Interviewer: The target is a Streptococcus bacteriocin immunity protein: MMRNEFRERVEQLLQQKEINENSELSHLFRLAIQNLDRNEKYQTVMANLSQGLSLYLMTHHYQAPKSVIDFGLWIAKAPSQERGRLAFLQMLAQTLQGFR

The starting nanobody, numbered sequentially: QVQLQESGGGLVQAGGSLRLSCAASGSISDIIVLGWYRQAPGKQRELVAAIESDGSLEYANSVKGRFTISRDNAANTVYLQMNSLKPEDTAVYYCNVVGYGDDGYPKAYWGQGTQVTVSS

Predicted starting complex, target first:
């Protein structure tokens, strides 16, 4: 169930113009699909994508399109995620510039 | 723009209860998360409780079973019910909203904080 939903969500993200035109984000998501197509373990693909996305968000101060933030929240629900959901929410709130 | 105002802090004996309120003014669209944070002197600000846009609730382990976050959509207000308070809960408590701005990018808004002091 989660494996099929993971692939579907990544494919939906890759259909968005803001992601396709972003070389860093599109690379992360395309690599995930490529590795699934090579029959790599779903959990490993998800963990690697989660790690790459976390680095992207940190280096861009969580300035990313809504769909990317929503995906980050979704993937943080998986029990095997290193950062955990509380850490993601805390970093999201504390890293953003407020007041606008 | 969003402005947040916390209220309900104060001095309370250990074992007591307090209810914090956070009134939001302004237009809030596409909310990602509503939360309460706290910061004790000399410590990092930490997440206490959060409500996500899908209704999911998150709590720090140190407050599970004692604190309850809730929201009144009609009043545009977020609450934190704090029961069985301990001296370790002493901190400034901050309300936080993360939502998307007009440019489609996330923005964070913080209140000025309300002091909670729990005496032994």
């Amino acid at each position: 169930m989660m494996r099929n939903e993971f692939r579907e969500r990544v494919e939906q993200l890759l259909q968005q113009k803001e992601i396709n035109e972003n070389s860093e984000l599109s690379h992360l998501f395309r690599l995930a699909i490529q590795n699934l197509d090579r029959n790599e373990k779903y959990q490993t693909v998800m963990a690697n994508l989660s790690q790459g996305l976390s680095l992207y968000l940190m280096t861009h101060h969580y300035q990313a399109p809504k769909s990317v933030i929503d995906f980050g929240l979704w993937i943080a629900k998986a029990p095997s995620q290193e950062r955990g959901r509380l850490a993601f929410l805390q970093m999201l709130a504390q890293t953003l510039q407020g007041f606008r | 723009q969003v402005q947040l105002q916390e209220s309900g802090g104060g001095l309370v004996q250990a074992g007591g209860s307090l209810r914090l309120s956070c009134a939001a003014s302004g237009s809030i669209s596409d909310i990602i998360v509503l939360g309460w944070y706290r910061q004790a002197p000399g410590k990092q600000r930490e997440l206490v409780a959060a409500i996500e846009s899908d209704g999911s609730l998150e709590y720090a382990n140190s407050v599970k079973g004692r604190f309850t976050i809730s929201r009144d959509n009609a009043a545009n207000t977020v609450y934190l019910q704090m029961n069985s308070l301990k001296p370790e809960d002493t901190a400034v408590y901050y309300c936080n909203v993360v939502g998307y701005g007009d440019d489609g990018y996330p923005k964070a808004y913080w209140g000025q904080g309300t002091q909670v002091t729990v005496s032994s």

Designer: All structures and binding effects here are computed, not measured.

Interviewer: The first trial is p.Pro106Leu, in the binder's CDR3, where proline rests against target Leu96. How does binding respond?

Designer: Predicted binding improves, making this the reference. Leucine keeps Leu96, reaches target Ile69 and hydrogen-bonds through its backbone to Gln63. It probably fills this hydrophobic patch better.

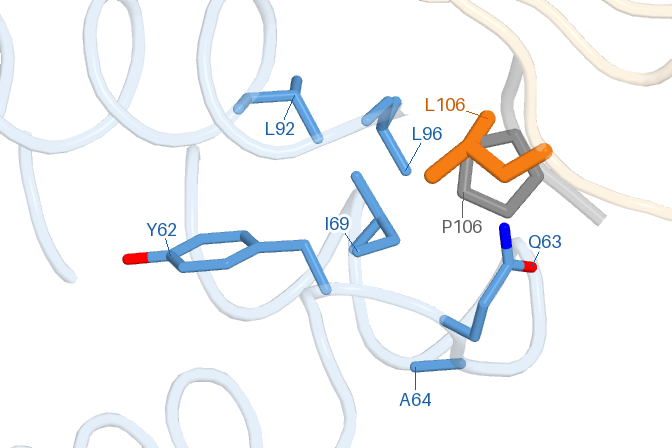
The p.Pro106Leu site near Ile69 and Leu96, with the old side chain gray, the new orange and target residues blue. Only one of the repeated predictions is pictured each time, with dashes for its possible hydrogen bonds; a bond that most other predictions lack is treated as absent in the text.

Interviewer: In CDR2, Tyr59 only grazes target Leu86. What do you expect from p.Tyr59Phe?

Designer: Essentially no predicted effect, so the reference stays. Phenylalanine is equally peripheral, suggesting the hydroxyl contributes little.

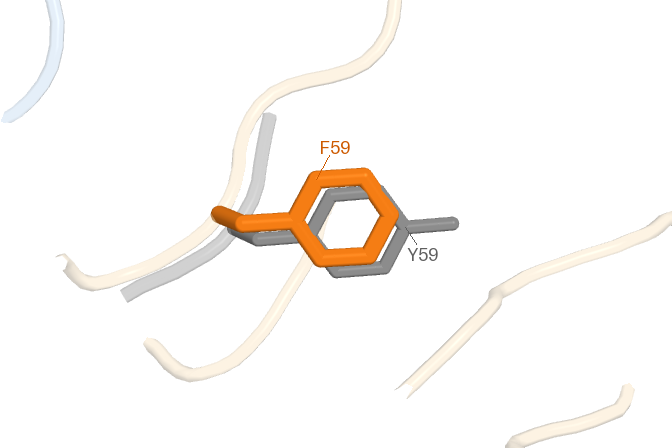
The p.Tyr59Phe site, with no target residue close enough to draw.

Interviewer: Classify p.Tyr59Ser/p.Leu106Asn, which changes that peripheral tyrosine and the leucine against target Ile69 and Leu96.

Designer: Detrimental in the model. Serine remains marginal, while asparagine hydrogen-bonds to the target backbone at Tyr62 and Ala64 but loses Ile69. Polar bonds may not repay lost hydrophobic packing, though neither replacement is isolated.

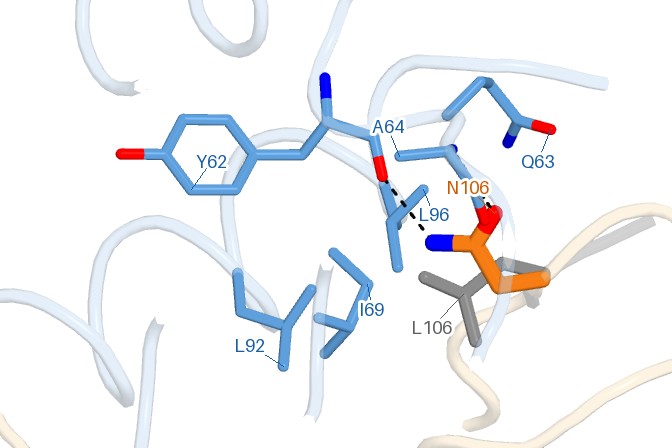
The p.Leu106Asn site with target Tyr62, Ala64, Ile69 and Leu96.

Interviewer: In CDR3, Tyr100 lies against target Lys66 and hydrogen-bonds to the backbone there and at Ala64, while Ala108 touches Leu96. Does p.Tyr100Glu/p.Ala108Val improve or spoil binding?

Designer: It is predicted to spoil it badly. No reliable binding arrangement emerges, so I cannot describe new contacts or apportion blame.

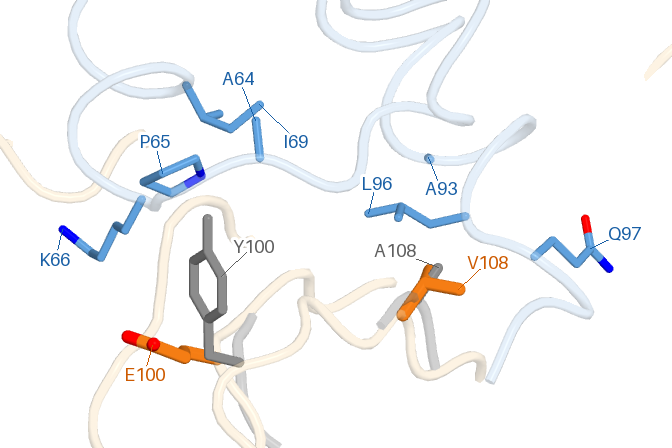
The p.Tyr100Glu/p.Ala108Val sites with target Lys66, Ala93 and Leu96.

Interviewer: CDR1's Ile32 contacts target Lys66 and Ile69, and Leu106 shares Ile69. What is the net effect of p.Ile32Ser/p.Leu106Lys?

Designer: A large predicted loss, with no trustworthy placement of the binder. Making both hydrophobic residues polar plausibly undermines the packing around Ile69, but their effects cannot be separated.

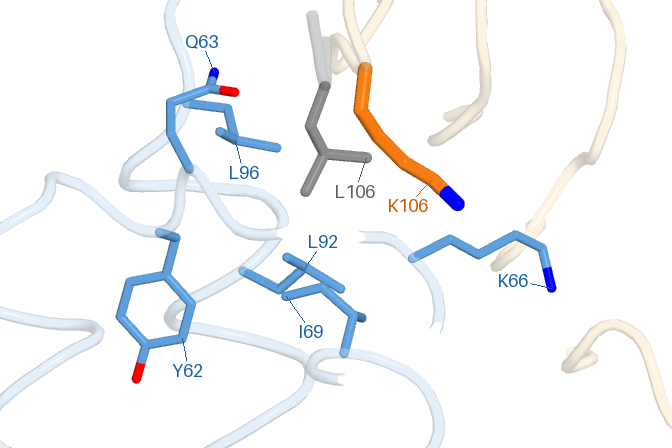
The p.Leu106Lys variant laid onto the earlier design's pose, near target Ile69 and Leu96.

Interviewer: CDR1's Asp30 leans on target Lys66. What does p.Asp30Ser/p.Leu106Phe, again replacing that leucine, do to affinity?

Designer: It sharply lowers predicted affinity, leaving the pose uncertain. The ring may be too bulky, or the acid near Lys66 may be missed.

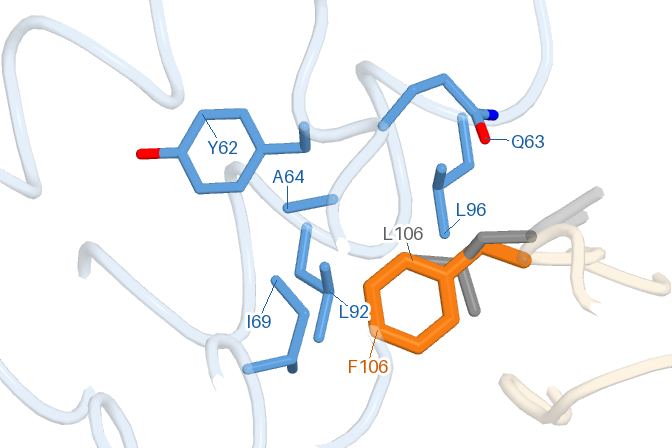
The p.Leu106Phe site with target Ile69, Leu92 and Leu96.

Interviewer: Characterise p.Tyr100Arg, replacing the tyrosine bonded to the target backbone at Ala64 and Lys66.

Designer: Modelled binding suffers. Arginine loses those bonds and only brushes Lys66. Tyrosine's combination of packing and hydrogen bonding seems hard to reproduce.

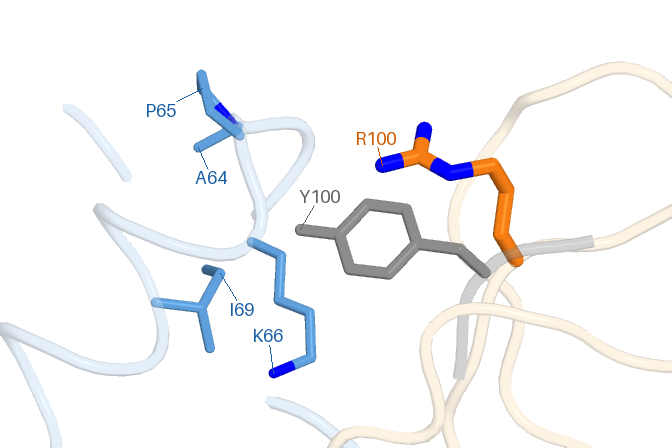
The p.Tyr100Arg site with target Ala64, Pro65 and Lys66.

Interviewer: CDR2's Glu58 forms a salt bridge with target Arg85 and touches Leu89. What about p.Glu58Lys?

Designer: It is expected to diminish binding. Lysine pairs with target Glu82 and touches Leu86, but puts positive charge beside Arg85. Repulsion and the lost bridge probably outweigh the new pairing.

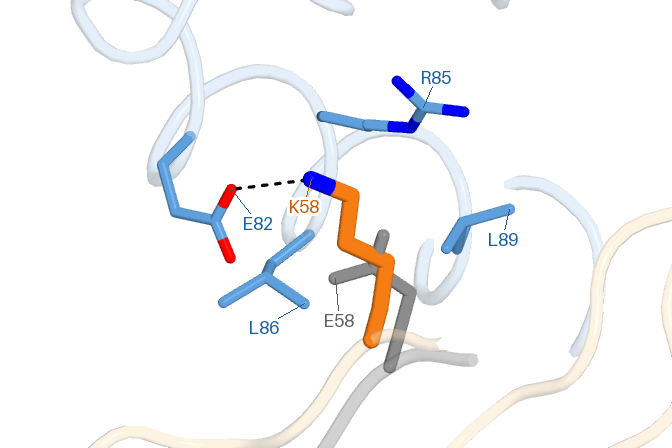
The p.Glu58Lys site with target Glu82, Arg85 and Leu86.

Interviewer: Also in CDR2, Glu52 forms salt bridges with target Lys77 and Arg85. How would you classify p.Glu52Gln?

Designer: As enhancing, by prediction, and it becomes the reference. Glutamine hydrogen-bonds to Lys77, and binder Ala108 gains a backbone bond with target Gln97. With binder Asp54 and Glu58 nearby, another acid may be unnecessary and costly to bury.

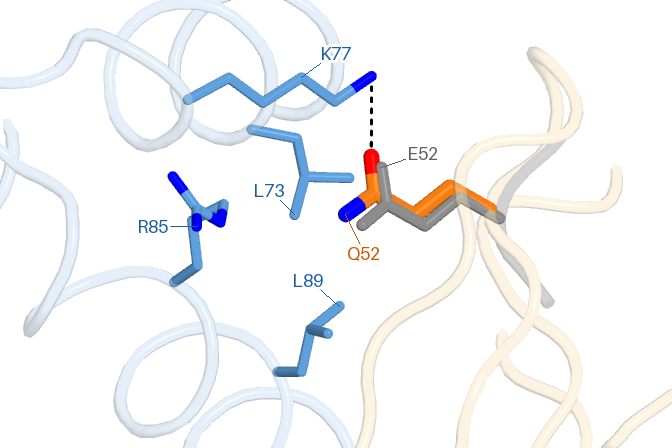
The p.Glu52Gln site with target Lys77 and Arg85.

Interviewer: CDR3's Tyr109 sits against target Phe99. Does p.Tyr109Arg help or hurt?

Designer: It hurts predicted binding. Arginine scarcely reaches Phe99, and backbone bonds from binder Ala108 and Trp110 to the target's tail disappear. The aromatic contact may hold that tail in place.

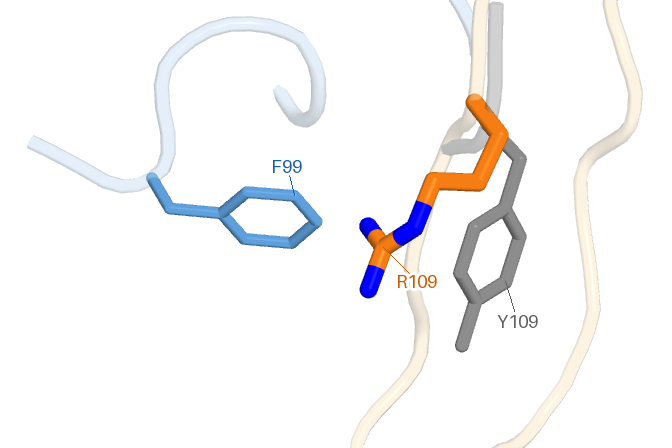
The p.Tyr109Arg site with target Phe99.

Interviewer: What is the net result of p.Ile32Leu, at the CDR1 contact with target Lys66 and Ile69?

Designer: A large computed loss. Leucine touches both residues still, so local contacts don't explain it. Binder Ala108 loses its bonds to the target's tail; perhaps isoleucine's branching helps position the loops.

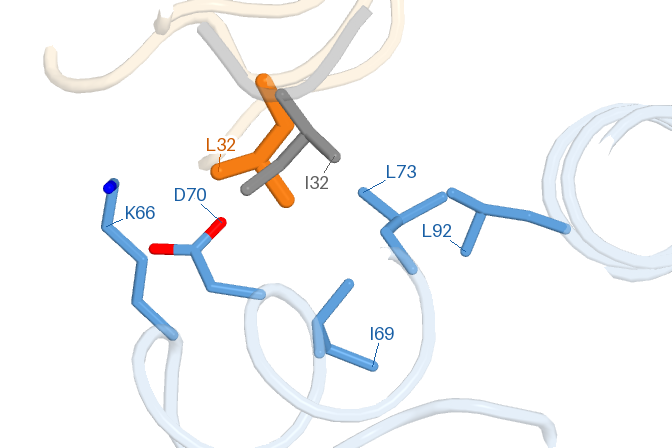
The p.Ile32Leu site with target Lys66 and Ile69.

Interviewer: In this reference, Tyr100 bonds to the target backbone at Ala64, Pro65 and Lys66. What does p.Tyr100His do?

Designer: It greatly lowers predicted affinity. Histidine still lies against Lys66 but makes none of those bonds, probably because it lacks tyrosine's reach. A ring alone seems insufficient.

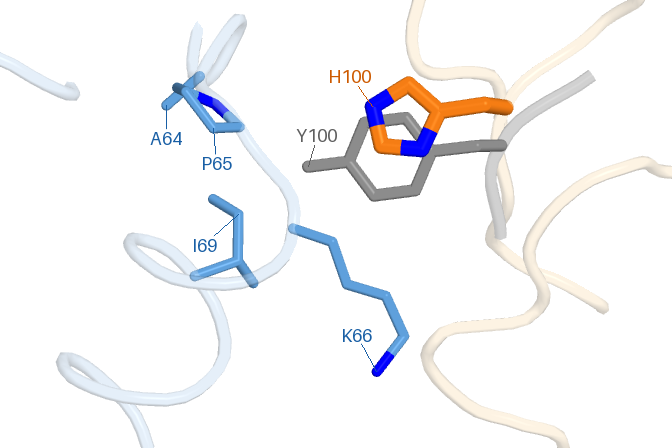
The p.Tyr100His site with target Ala64, Pro65 and Lys66.

Interviewer: CDR3's Lys107 rests on target Phe99. Characterise p.Lys107Val.

Designer: Predicted binding suffers. Valine merely skims target Leu96 and Gln97, and binder Ala108 loses its backbone bonds to the tail. Valine may be too short to support Phe99.

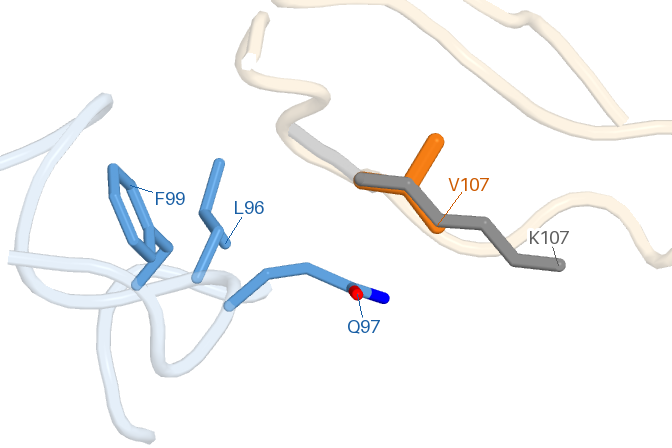
The p.Lys107Val site with target Leu96, Gln97 and Phe99.

Interviewer: What do you expect from p.Tyr100Ser, at the tyrosine bonded to the target's Ala64 to Lys66 backbone?

Designer: Weaker predicted binding. Serine makes no lasting target contact, presumably because its hydroxyl sits too close to the binder's own backbone.

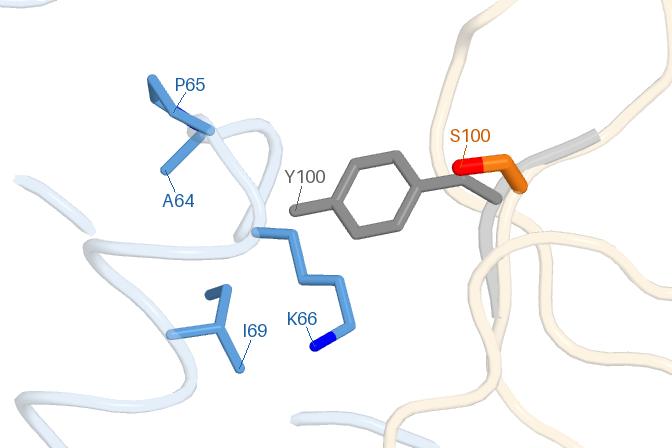
The p.Tyr100Ser site with target Ala64, Pro65 and Lys66.

Interviewer: Classify p.Tyr100Asn, at that same backbone contact.

Designer: Detrimental in the model. Asparagine also fails to engage the target steadily. Hydrogen-bonding ability apparently needs length behind it.

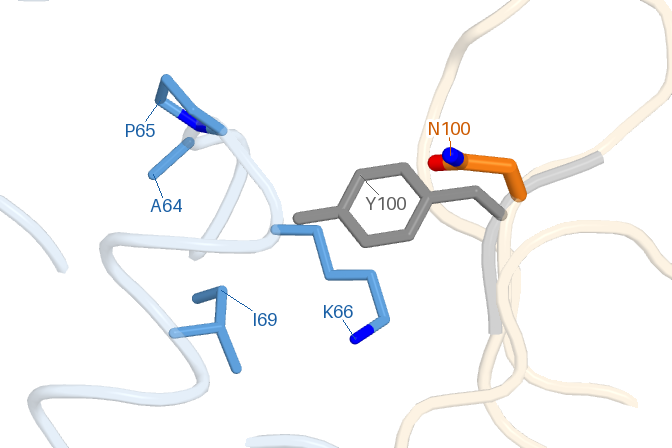
The p.Tyr100Asn site with target Ala64, Pro65 and Lys66.

Interviewer: Does p.Lys107Tyr improve or spoil binding, given lysine's contact with target Phe99?

Designer: Neither, by prediction, so the reference stands. Tyrosine lies against target Gln97 and Phe99, suggesting that reach matters more here than charge.

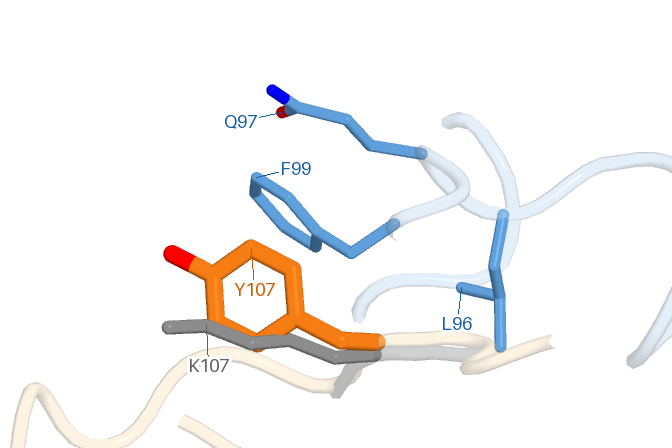
The p.Lys107Tyr site with target Gln97 and Phe99.

Interviewer: Gln52 hydrogen-bonds to target Lys77, and Tyr59 grazes Leu86. What is the net effect of p.Gln52Val/p.Tyr59Phe?

Designer: A predicted gain, and both replacements are kept. Each barely meets the target, but binder Ser53 now bonds to target Asp70, and binder Asp54 and Ser56 engage Arg85. Valine may let CDR2 settle differently. It is the likelier contributor, since p.Tyr59Phe was neutral earlier, but it is never tested alone.

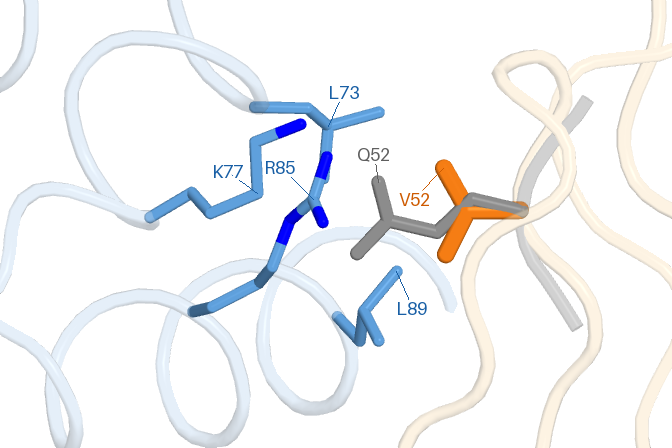
The p.Gln52Val site with target Leu73, Lys77, Arg85 and Leu89.

Interviewer: Which design is best overall?

Designer: That one, p.Glu52Val/p.Tyr59Phe/p.Pro106Leu relative to the start. Its predicted binding is far better, although the modelled interface is only moderately certain.

Its sequence is: QVQLQESGGGLVQAGGSLRLSCAASGSISDIIVLGWYRQAPGKQRELVAAIVSDGSLEFANSVKGRFTISRDNAANTVYLQMNSLKPEDTAVYYCNVVGYGDDGYLKAYWGQGTQVTVSS

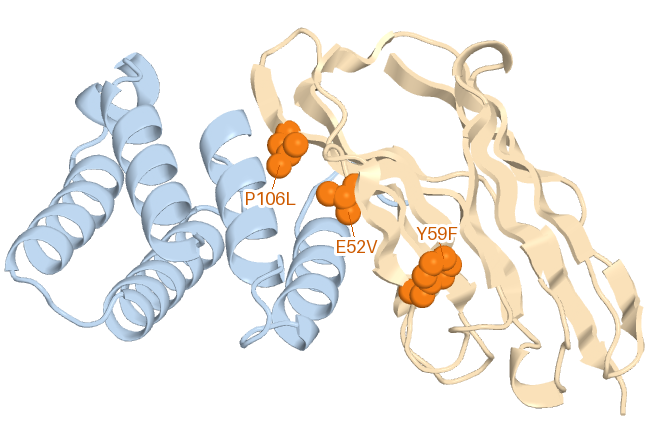
The final complex, with the target pale blue, the binder pale orange and side chains differing from the start as orange spheres.

Interviewer: What does this target want from a binder?

Designer: The predictions favor hydrophobic cover for its helices: binder Leu106 against target Ile69 and Leu96, and Ile32 against Lys66 and Ile69. Binder Val33, Tyr37, Leu47, Val98 and Trp110 cover target Leu86, Leu89, Leu92 and Ala93, though these go unvaried. Binder Tyr100 reaches the target backbone around Ala64 and Lys66, and no alternative tried matches it.

In CDR2, they favor acids at 54 and 58 facing target Lys77 and Arg85, with an uncharged residue at 52. Near the target's tail, they prefer tyrosine at binder position 109 and a long side chain at 107, although those contacts are absent from the final model.

They argue against positive charge at binder position 58, against even leucine at 32 and, more tentatively, against polar or bulkier residues at 106.